# A nanobody against a DUF6471 domain: problems and solutions

Target, the DUF6471 domain-containing protein from Aliarcobacter skirrowii (possibly one domain of it): MIIYDTLPRNIVKSNMKLRGISSKQMVELLKLKGIEMDVKSFNNKMYRGSFSAVFFIKCLKAMNVKSIELDIFDEESFV
Binder, the starting nanobody: DVQLVESGGGLVQPGGSLRLSCAASESIVSKNDMAWYRQGPGEQRELVAVILTNGFTNYADSVKGRFTISRDNAKNMVYLLMSNLRPEDTAVYYCNRPGKEPWGQGTQVTVSS

In silico complex, binder last:
């Protein structure tokens, strides 16, 4: 239960770190996917994890993430 | 002062190619994320492509696979290579730093038979 609550934001944040993309830059990229927001709003969404599946997918597409492997985020890998 | 001068637009047939250029004031291109925008008749200006300071690029879905953004930091230039052009790509094209003023005058691209 708790793992699923944090998994979407952890996937977004880890992909940003891997690509060296800041929250400010992420907001710029999200505009390409039709999402207008400021950096504070983006950071709040990442802090609270309260965002839609559509928003999640657009974040991944904005970073050109082609696939995610859910197995690398299972509890056994991070315990 | 920030100056942005777009060039390379023109009249082209569908399926054709153009390369747009953006000449910017010294150091603007190397120190900023840069983007291309376009504005068609009666439309709002829309974001077309972004190139980040770390070299990462991304595109609006409508142009992905057909347009390529690039930059030359030494020349303070940003480029947009446009291929397989469609009538829907007809617009005035602008370069800028995302969310910043001023804007240049833009360069007109017209795709028509």
């Amino acid at each position: 239960m708790i793992i699923y609550d944090t998994l979407p934001r952890n996937i977004v944040k880890s992909n940003m770190k891997l690509r060296g993309i800041s929250s400010k830059q992420m907001v710029e990229l999200l505009k390409l996917k039709g999402i207008e927001m400021d950096v504070k709003s983006f950071n709040n969404k990442m802090y609270r994890g309260s965002f839609s599946a559509v928003f999640f997918i657009k974040c991944l597409k904005a970073m050109n993430v082609k696939s995610i492997e859910l197995d690398i985020f299972d509890e056994e890998s991070f315990v | 002062d920030v100056q942005l001068v777009e060039s390379g637009g023109g009249l082209v047939q569908p399926g054709g190619s153009l390369r747009l250029s953006c000449a910017a004031s010294e150091s603007i291109v190397s120190k900023n994320d840069m983007a291309w925008y376009r504005q068609g008749p009666g439309e709002q200006r829309e974001l077309v492509a972004v190139i980040l300071t770390n070299g990462f690029t991304n595109y609006a879905d409508s142009v992905k696979g057909r347009f390529t953004i690039s930059r030359d930091n030494a020349k303070n230039m940003v480029y947009l290579l446009m291929s397989n052009l469609r009538p829907e790509d007809t617009a005035v094209y602008y370069c800028n730093r995302p969310g910043k003023e001023p804007w240049g005058q833009g360069t007109q691209v017209t795709v028509s038979s």

Residues are numbered sequentially along each chain. The structures are computed models, and whether each change helps or hurts binding is likewise a computed prediction that no experiment has confirmed.

In the starting model, the nanobody sits on a mostly helical surface of the target. Greasy residues (Leu29, Leu32, Met63) lie there among charged and polar ones (Gln25, Glu28, Lys33, Lys61), with Ile21 in a nearby loop. CDR2 does much of the work. The binder's Val50, Leu52 and Phe56 pack against the greasy patch, while the side chains of Asn54 and Asn58 hydrogen-bond to the target's backbone, Asn54 at Arg19 and Gly20, Asn58 at Lys61 and Ala62. In CDR1, Asp33 hydrogen-bonds to Gln25 but lies close to Glu28, which has the same charge. In CDR3, Pro98 rests on Glu28. Framework residue Asp61 forms a salt bridge with Lys33.

Each mutant below is compared with the best design so far, which at the outset is the starting nanobody.

## 1. Asn58Pro

Problem: If the binder carried Asn58Pro, in CDR2, would its binding to the target get stronger?

Solution: No, it is predicted to weaken, and by a wide margin. In the best design so far, the Asn58 side chain hydrogen-bonds to the backbone of the target's Lys61 and Ala62. With proline there, the modelling no longer settles on a trustworthy placement, so no new contacts can be described. A likely reason is that proline's side chain has no polar group to replace those hydrogen bonds. The change is dropped.

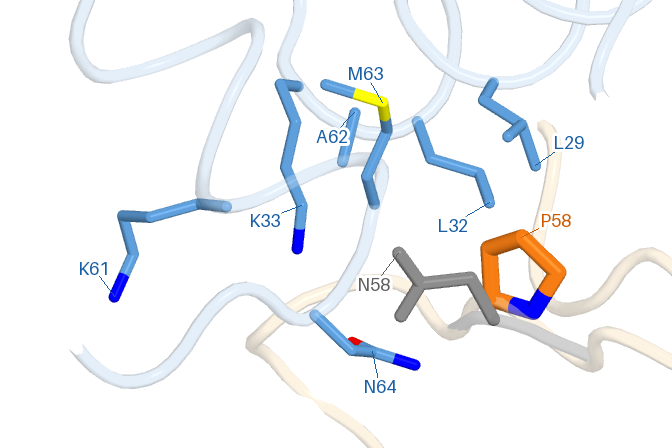
Close-up of Asn58Pro laid onto the earlier design's pose, with the old side chain in gray, the new one in orange and target residues including Leu32, Lys61 and Ala62 in blue. Dashes in these pictures mark polar contacts in a single prediction; only those that persist from model to model count as bonds in the text.

## 2. Asn58Tyr

Problem: Could Asn58Tyr, at the same CDR2 position, boost the affinity of the binder for the target?

Solution: No, it likely reduces binding, again by a large predicted margin. Tyrosine, unlike proline, does carry a polar hydroxyl group, yet this mutant also lacks a reliable modelled pose. The side chain is much larger than asparagine, so it may not fit where asparagine reaches the backbone of Lys61 and Ala62. Asn58 stays.

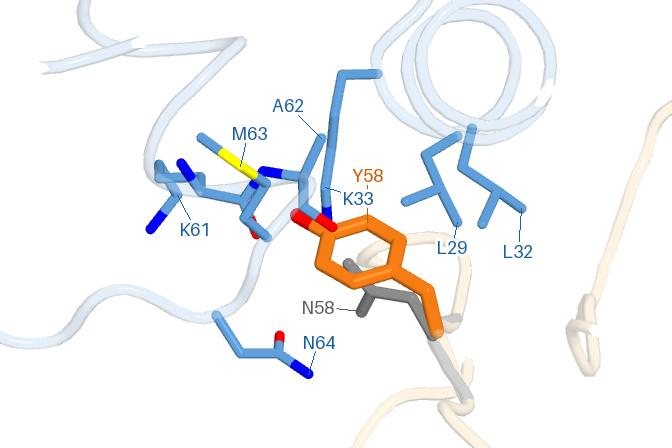
Close-up of Asn58Tyr laid onto the earlier design's pose, with target residues including Leu32, Lys61 and Ala62.

## 3. Asp33Lys

Problem: If we introduced Asp33Lys in CDR1, should we expect the binder to improve?

Solution: No, expect a steep decline, according to the prediction. On paper the change looks attractive: Asp33 sits near the target's Glu28, where two negative charges repel, and lysine would bring a positive charge instead. But Asp33 also hydrogen-bonds to Gln25 and packs against Glu28, and the lysine version yields no dependable pose in which to look for a replacement. The contacts therefore don't show why it fails; they show only that a favorable charge pairing on paper is not enough. Asp33 remains.

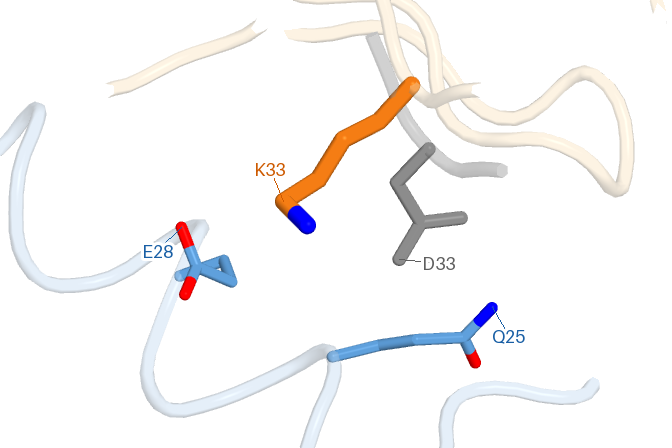
Close-up of Asp33Lys, with target residues Gln25 and Glu28.

## 4. Asn54Asp

Problem: Is the Asn54Asp variant, changed in CDR2, predicted to bind the target more strongly?

Solution: Yes, it appears to bind more strongly, and it becomes the best design so far. Asn54 hydrogen-bonds to the backbone of Arg19 and Gly20; Asp54 instead hydrogen-bonds to the target's Asn64. The whole binder also shifts in the model. Tyr37 now hydrogen-bonds to Glu28, Leu52 packs against Met63, and the backbone of Gly99 hydrogen-bonds to Lys24. In exchange, Leu47 leaves Lys31, Leu52 leaves Gln25 and Phe56 leaves Ile21. With so much moving together, the predicted gain can't be pinned on the new Asn64 contact alone.

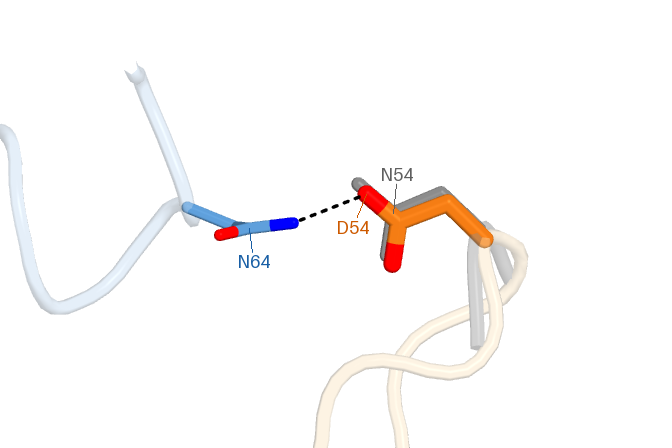
Close-up of Asn54Asp, with the old binder laid onto the new pose and target residue Asn64 shown.

## 5. Pro98Lys

Problem: Predict the consequence of Pro98Lys, in CDR3, for target engagement.

Solution: Probably much weaker engagement. Pro98 packs against the target's Glu28, so a positively charged lysine might seem a natural partner. The mutant nevertheless gives no pose that can be relied on, and no salt bridge can be claimed. One possible reason is that this spot, with Leu29 close by, suits a greasy side chain better than a charged one. Pro98 is kept, alongside Asp54.

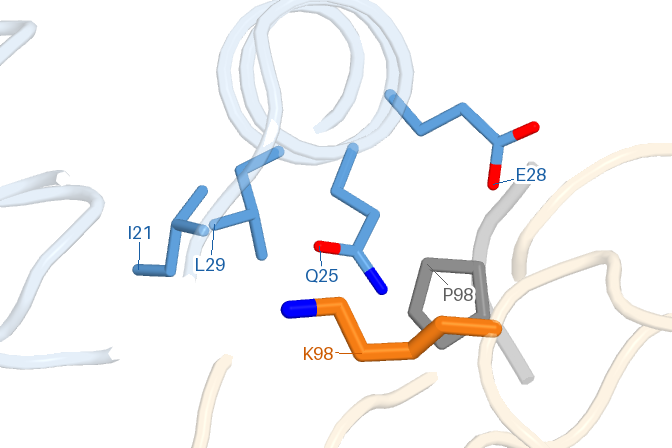
Close-up of Pro98Lys, with target residues Ile21, Gln25, Glu28 and Leu29.

## 6. Pro98Leu

Problem: Explain how Pro98Leu changes binding to the target.

Solution: It boosts predicted binding, and the change is carried forward into the best design so far. Where Pro98 packs only against Glu28, Leu98 packs against Gln25, Glu28 and Leu29. Leucine is greasy and flexible, and the likely benefit is the broader contact, including a greasy partner in Leu29.

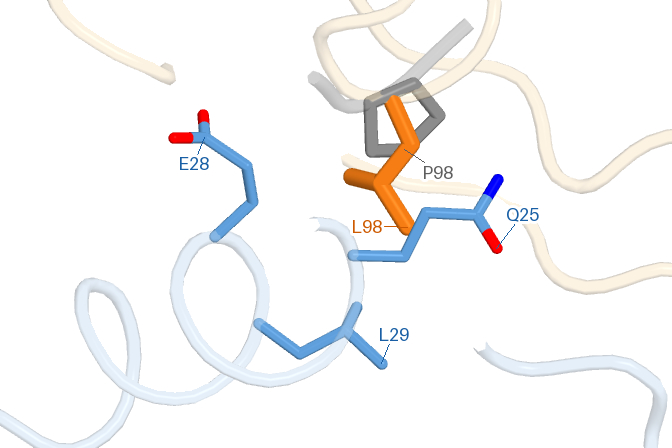
Close-up of Pro98Leu, with target residues Gln25, Glu28 and Leu29.

## 7. Gly99Asp

Problem: If the binder carried Gly99Asp, next door in CDR3, would its binding to the target get stronger?

Solution: No, binding is predicted to stay about the same. The backbone of residue 99 hydrogen-bonds to the target's Lys24 before and after the change. The new aspartate side chain adds a salt bridge with Lys24, but it also packs against Glu28, whose charge is the same as its own. The attraction and the repulsion may roughly cancel. Gly99 stays in the best design so far.

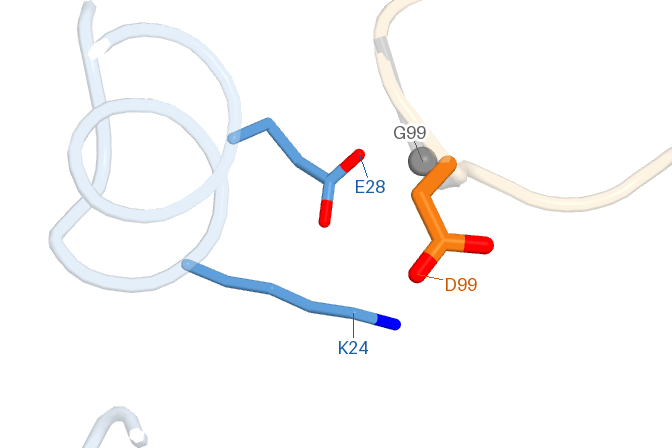
Close-up of Gly99Asp, with target residues Lys24 and Glu28.

## 8. Leu98His

Problem: Could Leu98His, in CDR3, boost the affinity of the binder for the target?

Solution: No, it likely reduces binding, with a large predicted loss. The model still shows plenty of contacts: His98 packs against Gln25 and Leu29, its side chain hydrogen-bonds to Glu28, and its backbone hydrogen-bonds to Gln25. Elsewhere, Val50 no longer packs against Leu32. Histidine is more polar than leucine, so the new hydrogen bonds may not repay the greasy contact given up. Leu98 is retained.

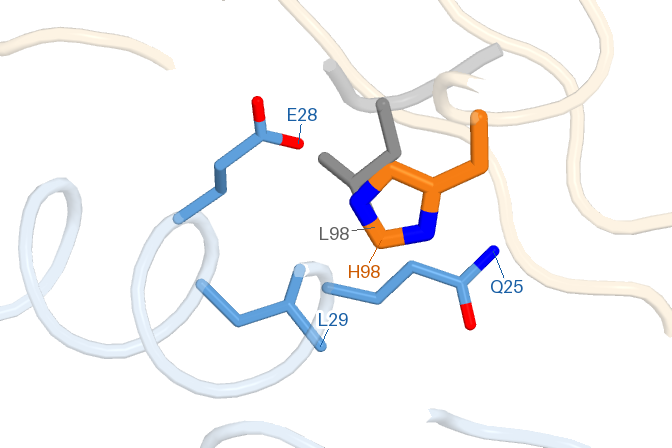
Close-up of Leu98His, with target residues Gln25, Glu28 and Leu29.

## 9. Asn58Phe

Problem: If we introduced Asn58Phe in CDR2, should we expect the binder to improve?

Solution: No, expect a sharp decline in predicted binding. In the best design so far, Asn58 packs against the target's Leu32, so a greasy ring might look like an upgrade. Instead, the modelling again fails to place the binder with confidence. As with tyrosine, the size of the ring is a plausible obstacle. Asn58 stays once more.

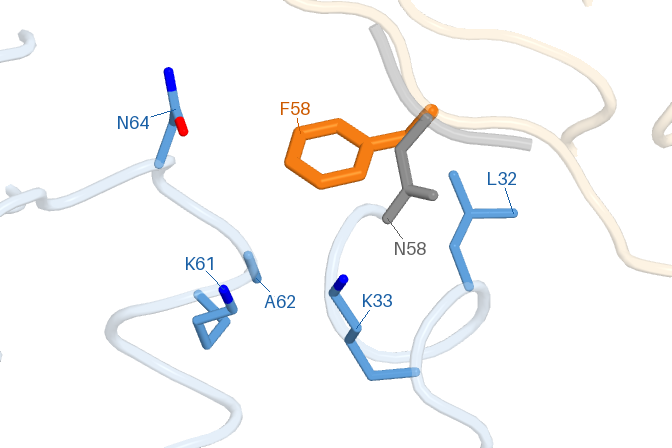
Close-up of Asn58Phe, with target residues including Leu32, Lys61 and Asn64.

## 10. Glu101Pro

Problem: Is the Glu101Pro variant, changed late in CDR3, predicted to bind the target more strongly?

Solution: No, it appears comparable. Neither Glu101 nor Pro101 keeps any lasting contact with the target, so replacing a charged side chain with a rigid, uncharged one probably has little to act on. The best design so far keeps Glu101.

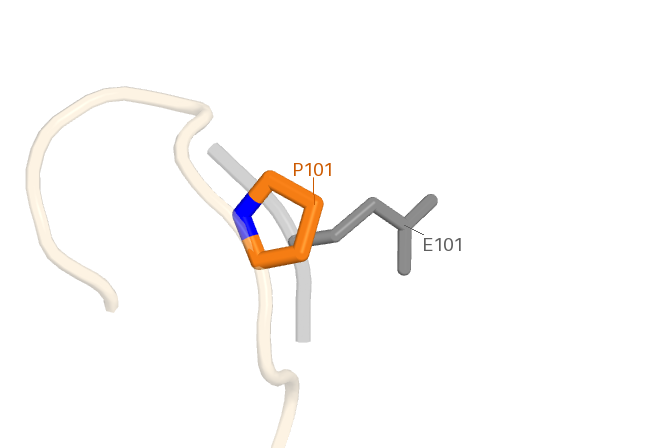
Close-up of Glu101Pro, where no target residue is close enough to be drawn.

## 11. Ser30Arg

Problem: Predict the consequence of Ser30Arg, in CDR1, for target engagement.

Solution: Probably no real change in engagement. Serine is small and arginine is long and positively charged, yet neither makes a stable contact with the target in the models. That likely explains the flat result. Ser30 remains.

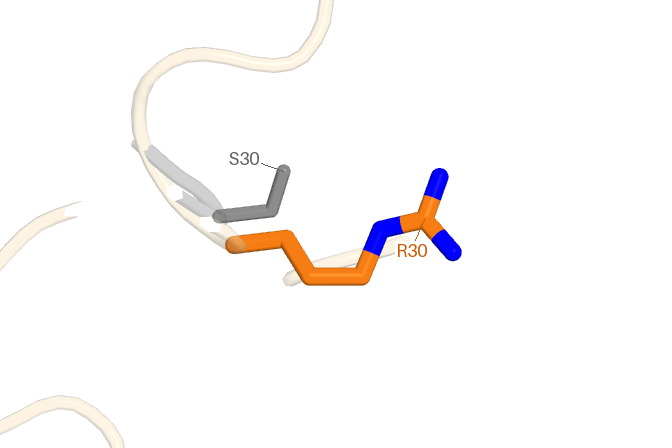
Close-up of Ser30Arg, where no target residue is close enough to be drawn.

## 12. Leu98Ala

Problem: Explain how Leu98Ala, in CDR3, changes binding to the target.

Solution: It badly erodes predicted binding. Leu98 packs against Gln25, Glu28 and Leu29, and the alanine version has no convincing pose. Alanine is nonpolar too, but much smaller, so it probably can't fill the same space. Being greasy does not seem to be enough here; size appears to matter as well. Leu98 stays.

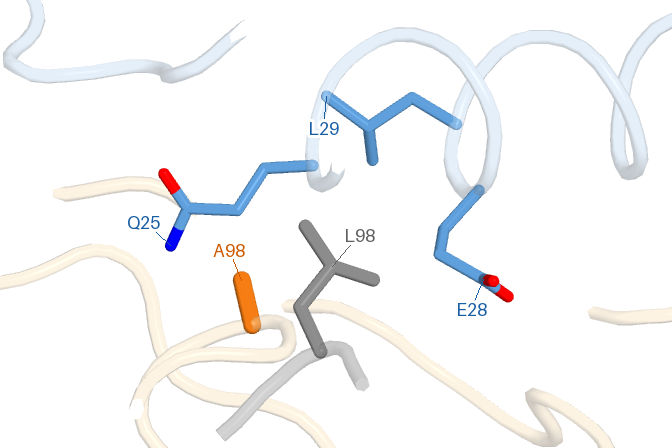
Close-up of Leu98Ala, with target residues Gln25, Glu28 and Leu29.

## 13. Asp33Ile

Problem: If the binder carried Asp33Ile, in CDR1, would its binding to the target get stronger?

Solution: Yes, it is predicted to get stronger, and the change joins the best design so far. In the current pose, Asp33 only grazes the target's Ile21, whereas Ile33 packs firmly against it. A greasy side chain meeting another greasy side chain is the likely reason, since a charged aspartate gains little from such a neighbor.

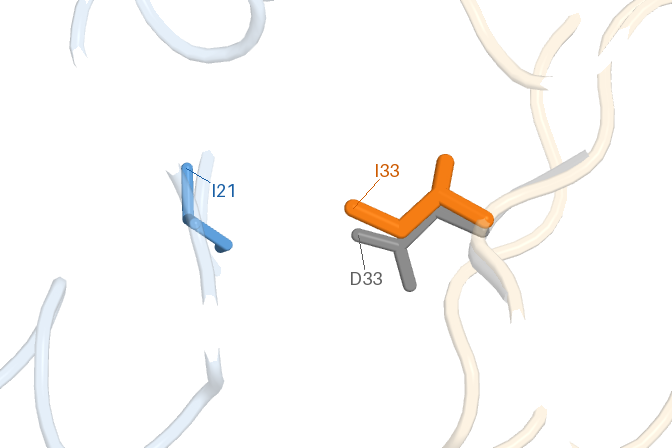
Close-up of Asp33Ile, with target residue Ile21.

## 14. Ser30Arg, with Ile33 in place

Problem: Could Ser30Arg, tried again now that CDR1 carries Ile33, boost the affinity of the binder for the target?

Solution: No, binding likely stays level, as it did before Ile33 was present. Residue 30 still has no durable contact with the target, as serine or as arginine. The best design so far is unchanged.

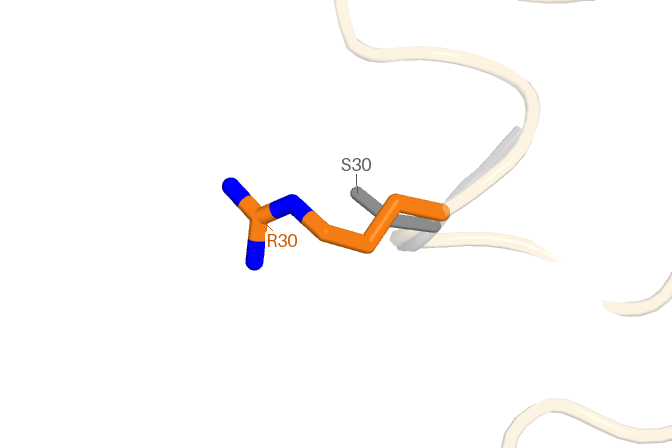
Close-up of Ser30Arg in the design carrying Ile33, where no target residue is close enough to be drawn.

## 15. Phe56Thr

Problem: If we introduced Phe56Thr in CDR2, should we expect the binder to improve?

Solution: No, expect a decline in predicted binding, a plain one rather than a collapse. Phe56 packs against the target's Asn64. Thr56 still packs there and adds a hydrogen bond to the same residue, but threonine is smaller and has no aromatic ring. The lost surface probably costs more than the hydrogen bond returns. Phe56 is kept.

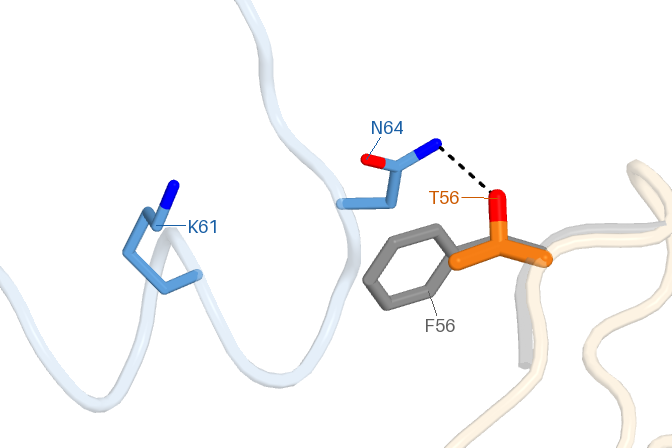
Close-up of Phe56Thr, with target residues Lys61 and Asn64.

## 16. Tyr59Thr

Problem: Is the Tyr59Thr variant, also changed in CDR2, predicted to bind the target more strongly?

Solution: No, it appears comparable. In the current pose, Tyr59 makes only marginal contact with the target's Leu32, and so does Thr59. With so little contact at stake, trading a large ring for a small side chain plausibly makes no difference. Tyr59 stays.

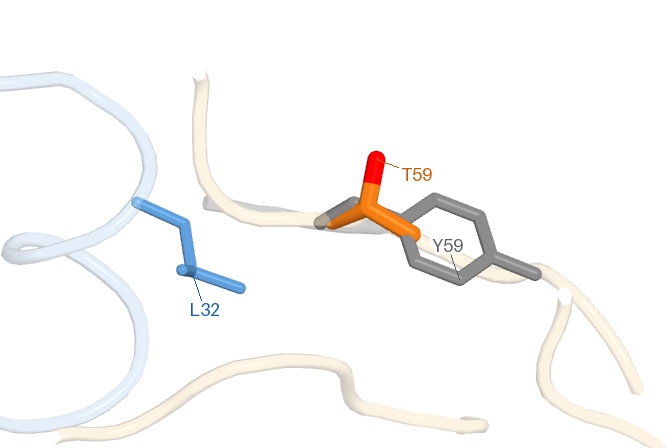
Close-up of Tyr59Thr, with target residue Leu32.

## 17. Phe56Tyr

Problem: Predict the consequence of Phe56Tyr, in CDR2, for target engagement.

Solution: Probably no meaningful change in engagement. Both side chains pack against Asn64. Tyrosine keeps the aromatic ring and adds a hydroxyl group, which makes no recorded new contact with the target. Keeping the ring is the likely reason binding holds. Phe56 remains in the best design so far.

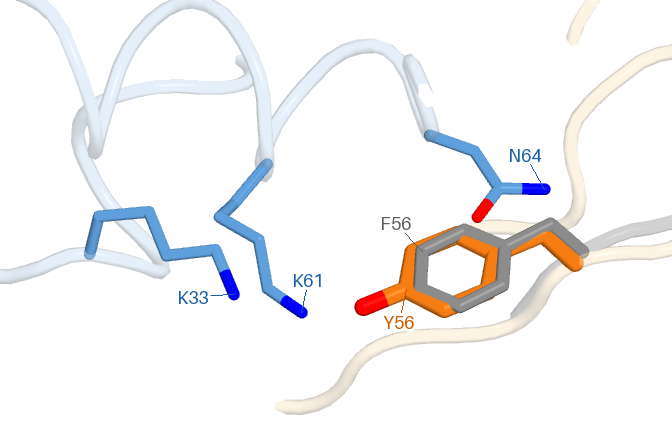
Close-up of Phe56Tyr, with target residues Lys33, Lys61 and Asn64.

## The final design

The best design overall carries three changes: Asn54Asp, Pro98Leu and Asp33Ile. It is predicted to bind far better than the starting nanobody, and its modelled interface is a confident one.

Final binder: DVQLVESGGGLVQPGGSLRLSCAASESIVSKNIMAWYRQGPGEQRELVAVILTDGFTNYADSVKGRFTISRDNAKNMVYLLMSNLRPEDTAVYYCNRLGKEPWGQGTQVTVSS

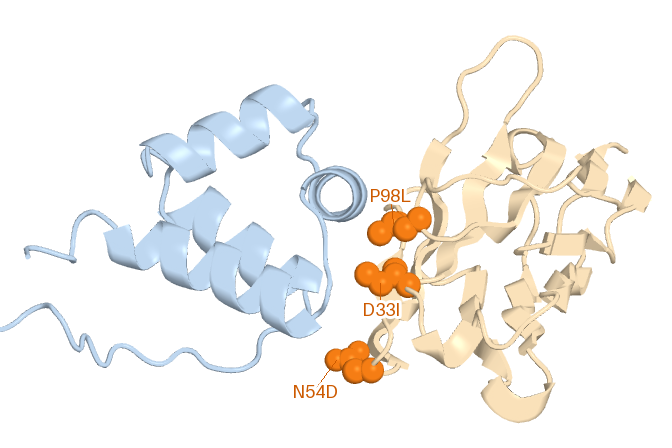
The whole final complex, with the target in pale blue, the binder in pale orange and the side chains that differ from the start as orange spheres.

## What this target wants from a binder

The predictions favor a greasy core with a few well-placed polar contacts. In the final model, the binder's Leu47, Val50 and Leu52 cover the target's Leu29, Leu32 and Met63. These three were never varied, so their importance is inferred from contacts alone.

Position 98 gives the clearest lesson. It favors a side chain that is both greasy and sizeable: leucine does better than proline, while lysine, histidine and alanine all do far worse. Charge or hydrogen bonding toward Glu28 does not rescue it.

Position 33 favors isoleucine against Ile21 in the shifted pose. Lysine fares badly there, though it was tried only in the original pose. Position 58 favors asparagine; proline, tyrosine and phenylalanine all bring large predicted losses, so bulky rings and proline are best avoided. Position 56 favors an aromatic ring, with phenylalanine and tyrosine about equal and threonine worse.

At position 54, aspartate is preferred over asparagine, with its hydrogen bond to Asn64, but the accompanying shift of the binder leaves the cause uncertain. Positions 30, 59, 99 and 101 tolerate the changes tried, so they offer little predicted leverage on binding.